Researcher: The target is an Apple domain of human coagulation factor XI: CHSSFYHDTDFLGEELDIVAAKSHEACQKLCTNAVRCQFFTYTPAQASCNEGKGKCYLKLSSNGSPTKILHGRGGISGYTLRLC

The starting design is a 79-residue minibinder: SNLSINQVIFIFIYGLQDQFHAGVADADIEQYIRDMEQYMRENRAQGRMTDNDVQDVRDLAEYGRERLRRRRARRAAAQ

Modelled complex:
Amino acid sequence: CHSSFYHDTDFLGEELDIVAAKSHEACQKLCTNAVRCQFFTYTPAQASCNEGKGKCYLKLSSNGSPTKILHGRGGISGYTLRLC
Amino acid sequence: SNLSINQVIFIFIYGLQDQFHAGVADADIEQYIRDMEQYMRENRAQGRMTDNDVQDVRDLAEYGRERLRRRRARRAAAQ
């Protein structure tokens, strides 16, 4: 069970959907509620864009894990809670 | 001048994913990957990129090309 948030971390995979979200917690809830979503990356709004709304990248891969993980670029990533 | 290297790499990371999600043609995604690599080469030559910056662009290019290979394989299998 991977309930932690991984700050400054970007999970790459295949996009199930990309949706607006107000926070990384909301993005995790969206992933948890989407049956095919295995992991996510949340990007906060850049500068004055979206007035505090970020983007929630809902993702999957063939084995349930990111195909690449990048650090230091500002995303907040995590996993679906369905398997907890 | 207005964008740091870190901000540009952020744009590459999510711009690439946005294009795959939007169904952009393979040839256009291939060009985007080449553009990322050209940006990296130019800025590395000018001393503006760390080794980690360079490696992240290389990892993104690999990721993008692998996804394109999978698309091609799926199309071939469907014929």

What does the site look like?

Modeller: Every structure and binding effect here is a model's prediction, with no assay behind it. Binder helices 1 and 3 lie against a surface made mostly of strands. Target L12, I18, Y57 and L70 offer nonpolar contact among charged residues: acidic D10, E14, E15 and D17, and basic K55, K59, K68 and, in a loop, R73. From here on, residues are the binder's unless I assign them to the target.

Researcher: What does Q17R+D18V+H21L+D59Y do?

Modeller: Predicted binding is far weaker, and the mutant has no reliable placement. In the parent sequence, Q17 hydrogen-bonds to target K59, while D18 pairs with target K55 and bonds to target Y57. Arginine would bring positive charge toward a lysine, and valine can make neither bond of D18. Either could hurt, but the mutations aren't separated.

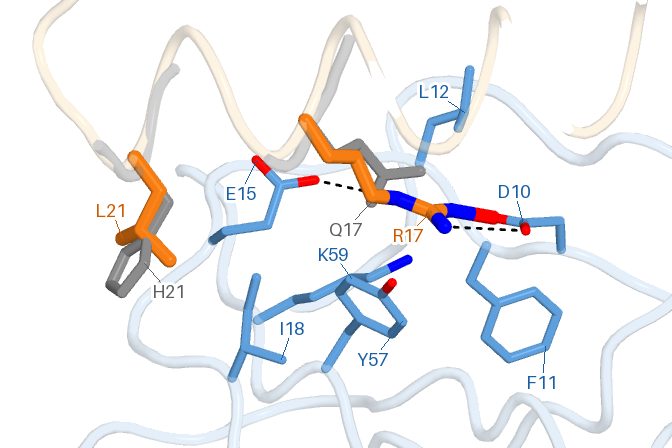
Q17R and H21L near target L12, E15, I18, Y57 and K59, with old side chains gray, new ones orange and target residues blue. These views use one predicted model apiece and draw its polar contacts as dashes; the discussion ignores those that don't recur across predictions.

Researcher: And Y14H+D18E+H21Y, all on helix 1?

Modeller: It ranks about level, so the parent sequence stays. H14 keeps the hydrogen bond to target D10 with less packing, E18 still reaches target K55 and Y57, and Y21 adds a bond to target D17. Preserving the polar partnerships probably explains the tolerance.

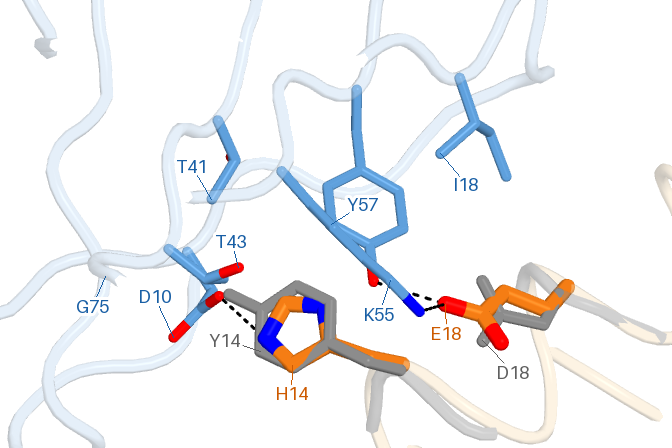
Y14H and D18E with target D10, T43, K55 and Y57.

Researcher: What about S4T+R44A+N52H?

Modeller: That outperforms in silico and becomes the parent sequence. On helix 3, N52 only grazes target H71 and R73, whereas H52 hydrogen-bonds to the backbone of target H71. Histidine's longer reach is a plausible cause, since positions 4 and 44 make no lasting contact, though their mutations could contribute indirectly.

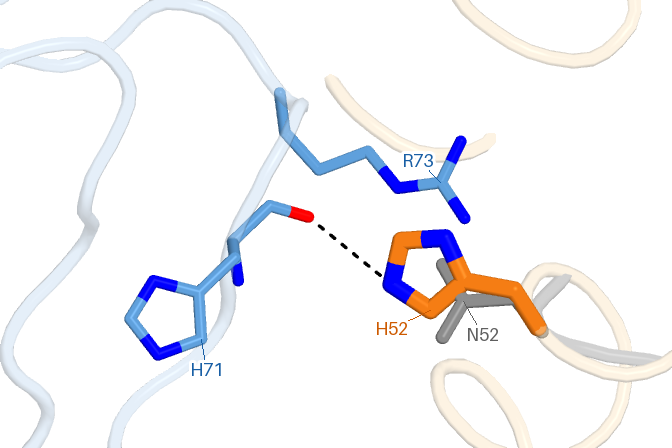
N52H beside target H71 and R73.

Researcher: How does Q17E+R67N compare?

Modeller: It comes out behind in the prediction. E17 forms a salt bridge with target K59 but stops resting against target L12 and E15. The shorter N67 hydrogen-bonds to target E15, giving up arginine's salt bridge there and its contacts with target G13 and E14. The new charge pair apparently can't repay those losses.

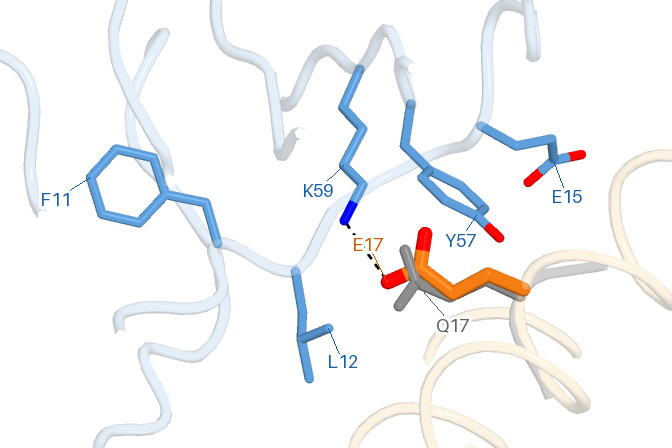
Q17E among target L12, E15, Y57 and K59.

Researcher: And N6S+D51E+E62D?

Modeller: Predicted binding hardly changes, and the mutations aren't kept. Serine takes over the hydrogen bond to target R73, and position 51 stays out of contact. Shortening E62 removes its salt bridge with target K68, which suggests that pair is dispensable here.

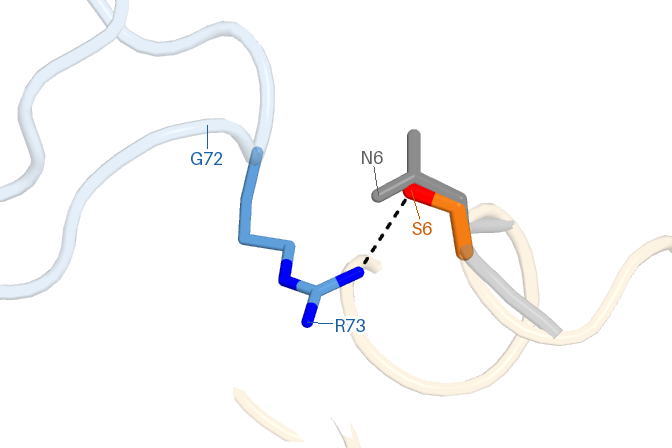
N6S next to target G72 and R73.

Researcher: What happens with I9A+Q17N+H52E+R67P?

Modeller: It ranks far lower, with no trustworthy pose. The mutations shorten side chains that meet target R73 and K59 and remove the histidine bonded to target H71. Proline also forfeits the contacts of R67 and may distort helix 3.

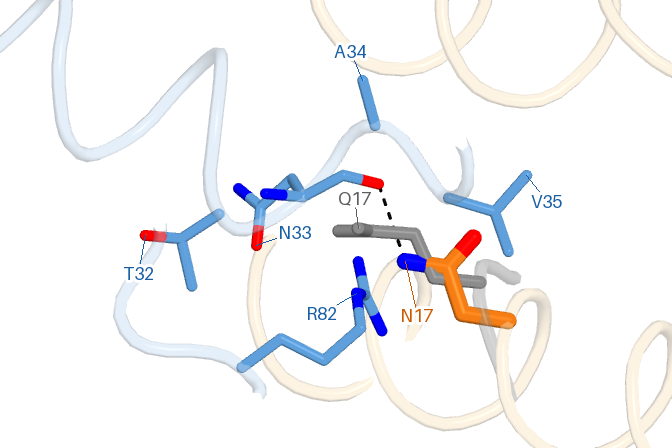
Q17N with the parent binder overlaid on the mutant's pose, near target T32, N33, A34, V35 and R82.

Researcher: And N6V+Q17Y+Y63R+R67Y?

Modeller: This is predicted to impair binding severely, and its position on the target is uncertain. In the parent sequence, Y63 and R67 engage the target stretch from L12 to E15. Swapping ring and charge may spoil that fit, while valine can't replace the hydrogen bond of N6 and tyrosine may be too bulky at 17.

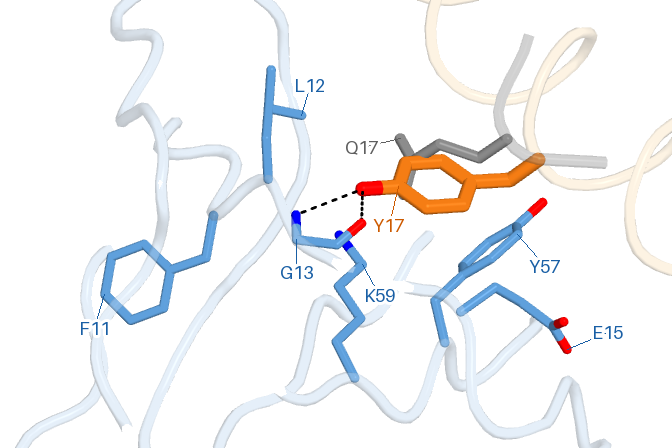
Q17Y with target L12, E15, Y57 and K59.

Researcher: What does F20L+H21F do?

Modeller: It comes out slightly ahead in the prediction and is carried forward. On helix 1, L20 settles against target E15, which F20 only brushes. F21 keeps histidine's contacts with target E15, D17 and I18 and extends to target L16, Y57 and K59. Broader nonpolar packing may help, since even charged side chains have carbon stems to lean on. Elsewhere, R71 gains a salt bridge with target E15 and R67 loses its bond to target G13.

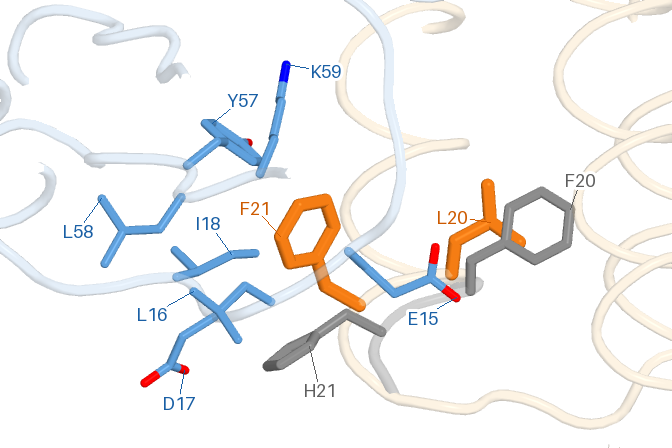
H21F and F20L against target E15, L16, D17, I18, Y57 and K59.

Researcher: How about L20F+F21Y+D35N+H52N?

Modeller: That mutant underperforms in silico. Y21 bonds to target D17 but leaves target Y57 and K59, F20 only skims target E15, and N52 lacks the bond to target H71. Two earlier mutations are reversed, so tyrosine can't be singled out.

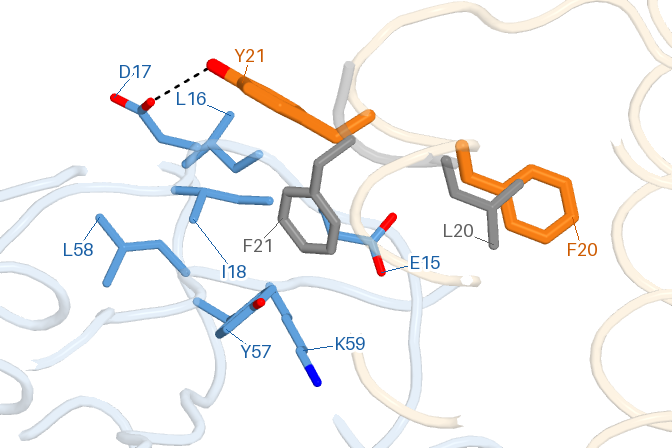
F21Y and L20F near target E15, D17, I18 and Y57.

Researcher: And Q19M+Q38R+T50S?

Modeller: It roughly ties in the prediction, leaving the parent sequence in place. None of these positions holds a contact before or after. F21 slips off target Y57 and K59 without evident cost, so those contacts may matter little.

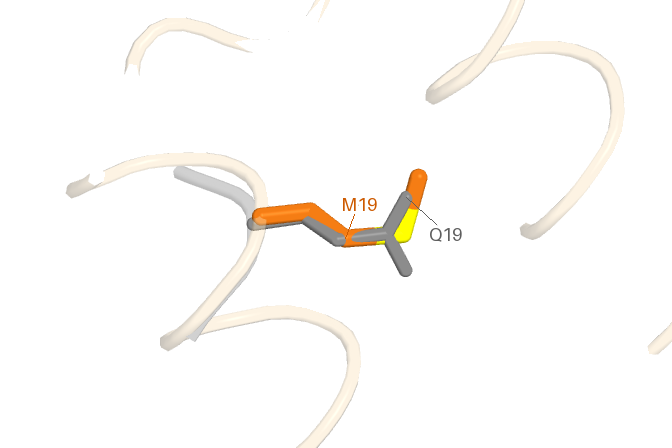
Q19M, with no target residue near enough to draw.

Researcher: What about I13A+F21Y+V24A+H52Q?

Modeller: Predicted binding is much weaker. I13 on helix 1 lies against target L70 and R73, whereas alanine scarcely reaches the leucine. Q52 loses the bond to target H71, and Y21 again trades some packing for a bond to target D17. I suspect the combined loosening around target L70 to R73.

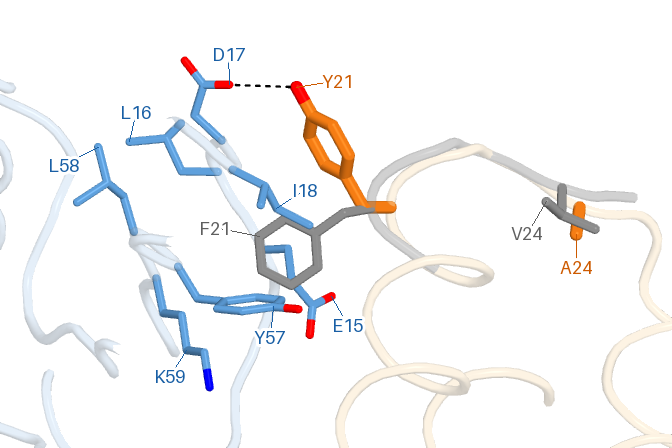
F21Y and V24A with target E15, L16, D17 and I18.

Researcher: And V24A+M40R?

Modeller: It falls far behind in the prediction and can't be placed with confidence. Neither V24, in a loop, nor M40, on helix 2, has a stable contact with the target, so the contacts don't explain this.

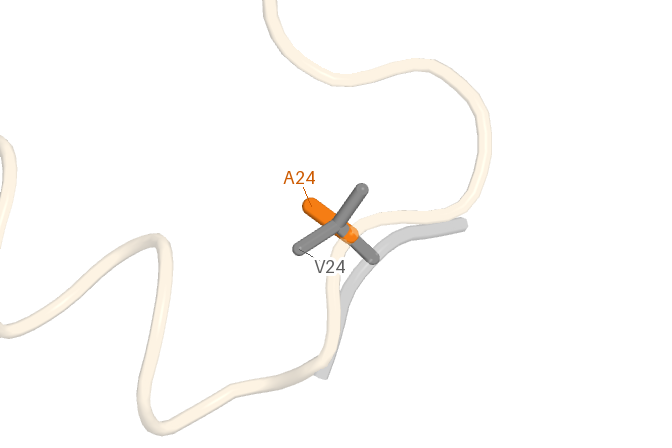
V24A with the parent binder overlaid on the mutant's pose and no target residue in drawing range.

Researcher: How does Q46A+E66D fare?

Modeller: Its rank is essentially unchanged, and it isn't adopted. These positions on helices 2 and 3 stay clear of the target. F10 regains contact with target T43, while F21 again parts from target Y57 and K59.

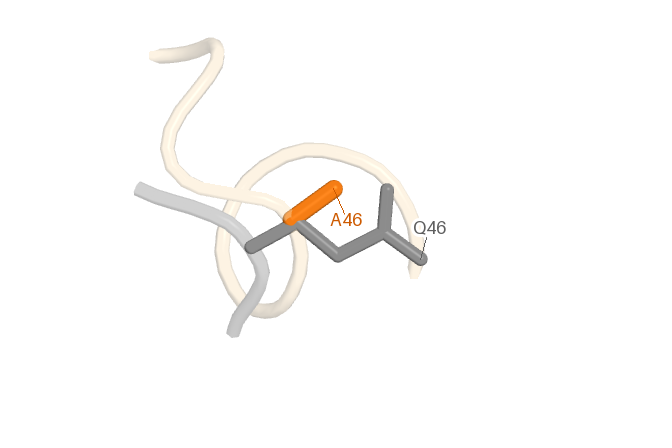
Binder mutation Q46A, with no target residue close enough to show.

Researcher: And V8T+F10V+V24A+T50S?

Modeller: It ranks slightly higher and becomes the parent sequence. On helix 1, V10 rests against target R73, which phenylalanine only grazes, although Y14 loses touch with target T41. The other mutated positions make no steady contact, so valine is a plausible but unproven cause. V24A is evidently tolerated in this company.

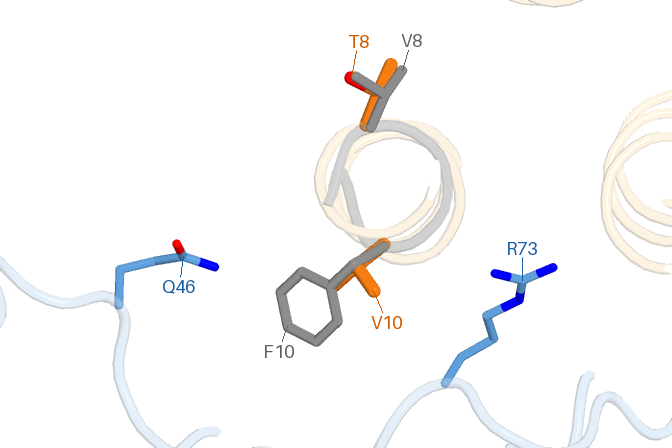
F10V and V8T with target Q46 and R73.

Researcher: What does F21N+D59Q+E62Q do?

Modeller: Predicted binding is about the same, so the parent sequence stands. N21 covers less surface but hydrogen-bonds to the backbone of target D17. On helix 3, both glutamines replace salt bridges to target K68 with hydrogen bonds. Neutral polar partners seem adequate for that lysine.

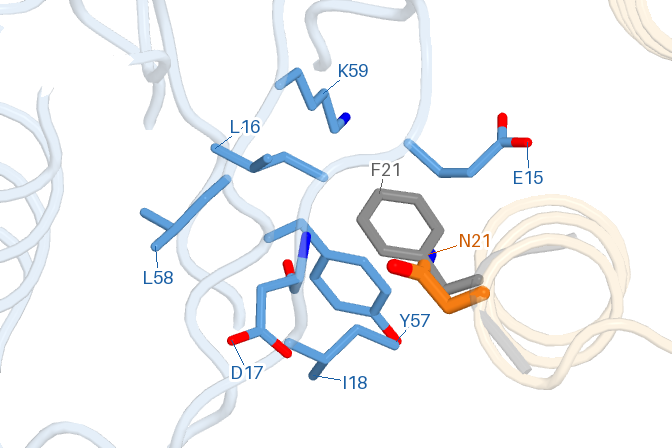
F21N beside target E15, D17, I18 and Y57.

Researcher: And F21Y+M40R+R71I?

Modeller: It performs comparably in silico and isn't retained. Y21 bonds to target D17 and keeps much of the ring's packing, while R71 has only a marginal contact to lose. So neither Y21 nor R40 is always harmful, and their earlier results probably depend on the surrounding sequence.

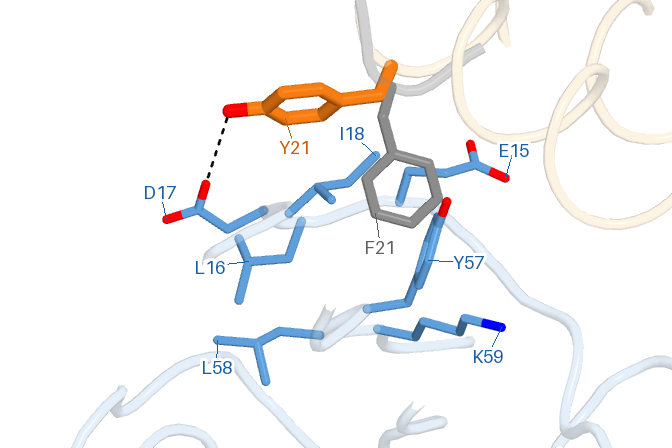
F21Y against target E15, L16, D17 and I18.

Researcher: What about Y14H+Q17M+R71K?

Modeller: It underperforms heavily in silico, without a dependable pose. H14 is tolerated in an earlier mutant and R71 is peripheral, so suspicion falls on methionine, which lacks the amide that bonds to target K59. Every mutant replacing Q17 ranks lower, though none changes it alone.

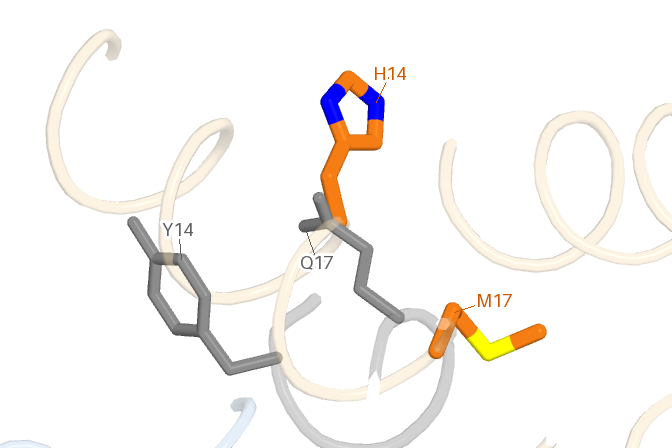
Y14H and Q17M with the parent binder overlaid on the mutant's pose and no target residue near enough to draw.

Researcher: And I9L+H52Q+D56K?

Modeller: That is predicted to impair binding greatly. L9 still lies against target R73, but K56 replaces a salt bridge to that arginine with a nearby positive charge. It picks up a backbone bond to target H71 as Q52 loses one, and D59 separates from target K68. Repulsion is a likely contributor.

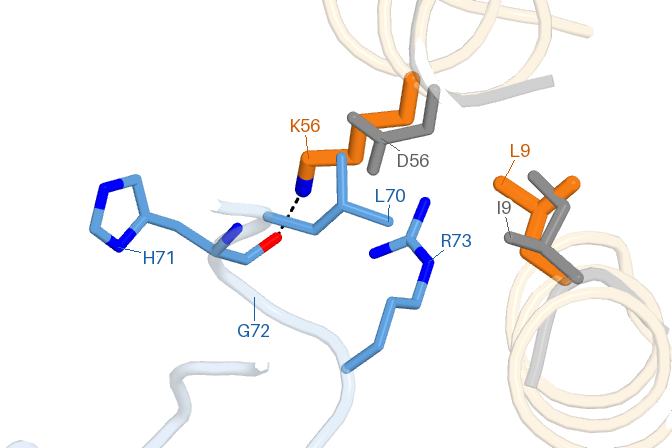
D56K and I9L near target L70, H71, G72 and R73.

Researcher: Which design ranks highest overall?

Modeller: The one carrying S4T+V8T+F10V+F20L+H21F+V24A+R44A+T50S+N52H. Its interface is confidently modelled, and its predicted binding is far stronger than the starting design's: SNLTINQTIVIFIYGLQDQLFAGAADADIEQYIRDMEQYMRENAAQGRMSDHDVQDVRDLAEYGRERLRRRRARRAAAQ

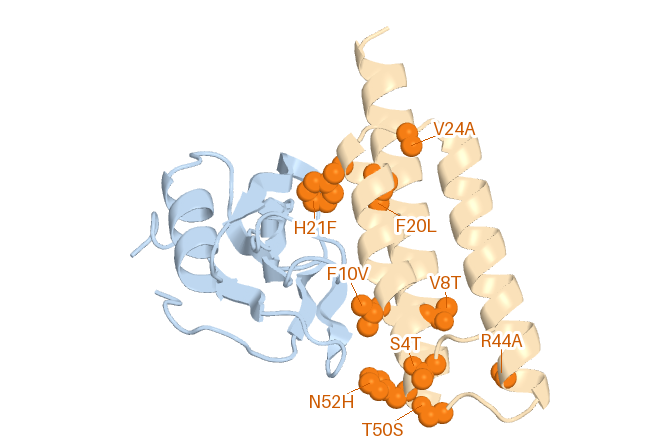
The final complex, with the target pale blue, the binder pale orange and side chains that differ from the start as orange spheres.

Researcher: So what does this target want from a binder?

Modeller: The predictions favor surrounding target R73 with acids at 53 and 56, aliphatic side chains at 9, 10 and 13, and a small hydrogen-bonding residue at 6, with histidine at 52 reaching the backbone of target H71. Across the strands, they favor a hydrogen-bonding ring at 14 for target D10, glutamine at 17 for target K59 and an acid at 18 for target K55. Leucine at 20 with phenylalanine at 21 has a slight edge, though 21 also accepts polar residues. Y63 covers target L12 and G13, R67 and R74 pair with target E15 and E14, and acids or amides at 59 and 62 suit target K68.

Because the mutations come in groups, the cautions are inferences: avoid replacing Q17, H52 or R67, shrinking I13, putting proline in helix 3 or bringing positive charge up to target R73.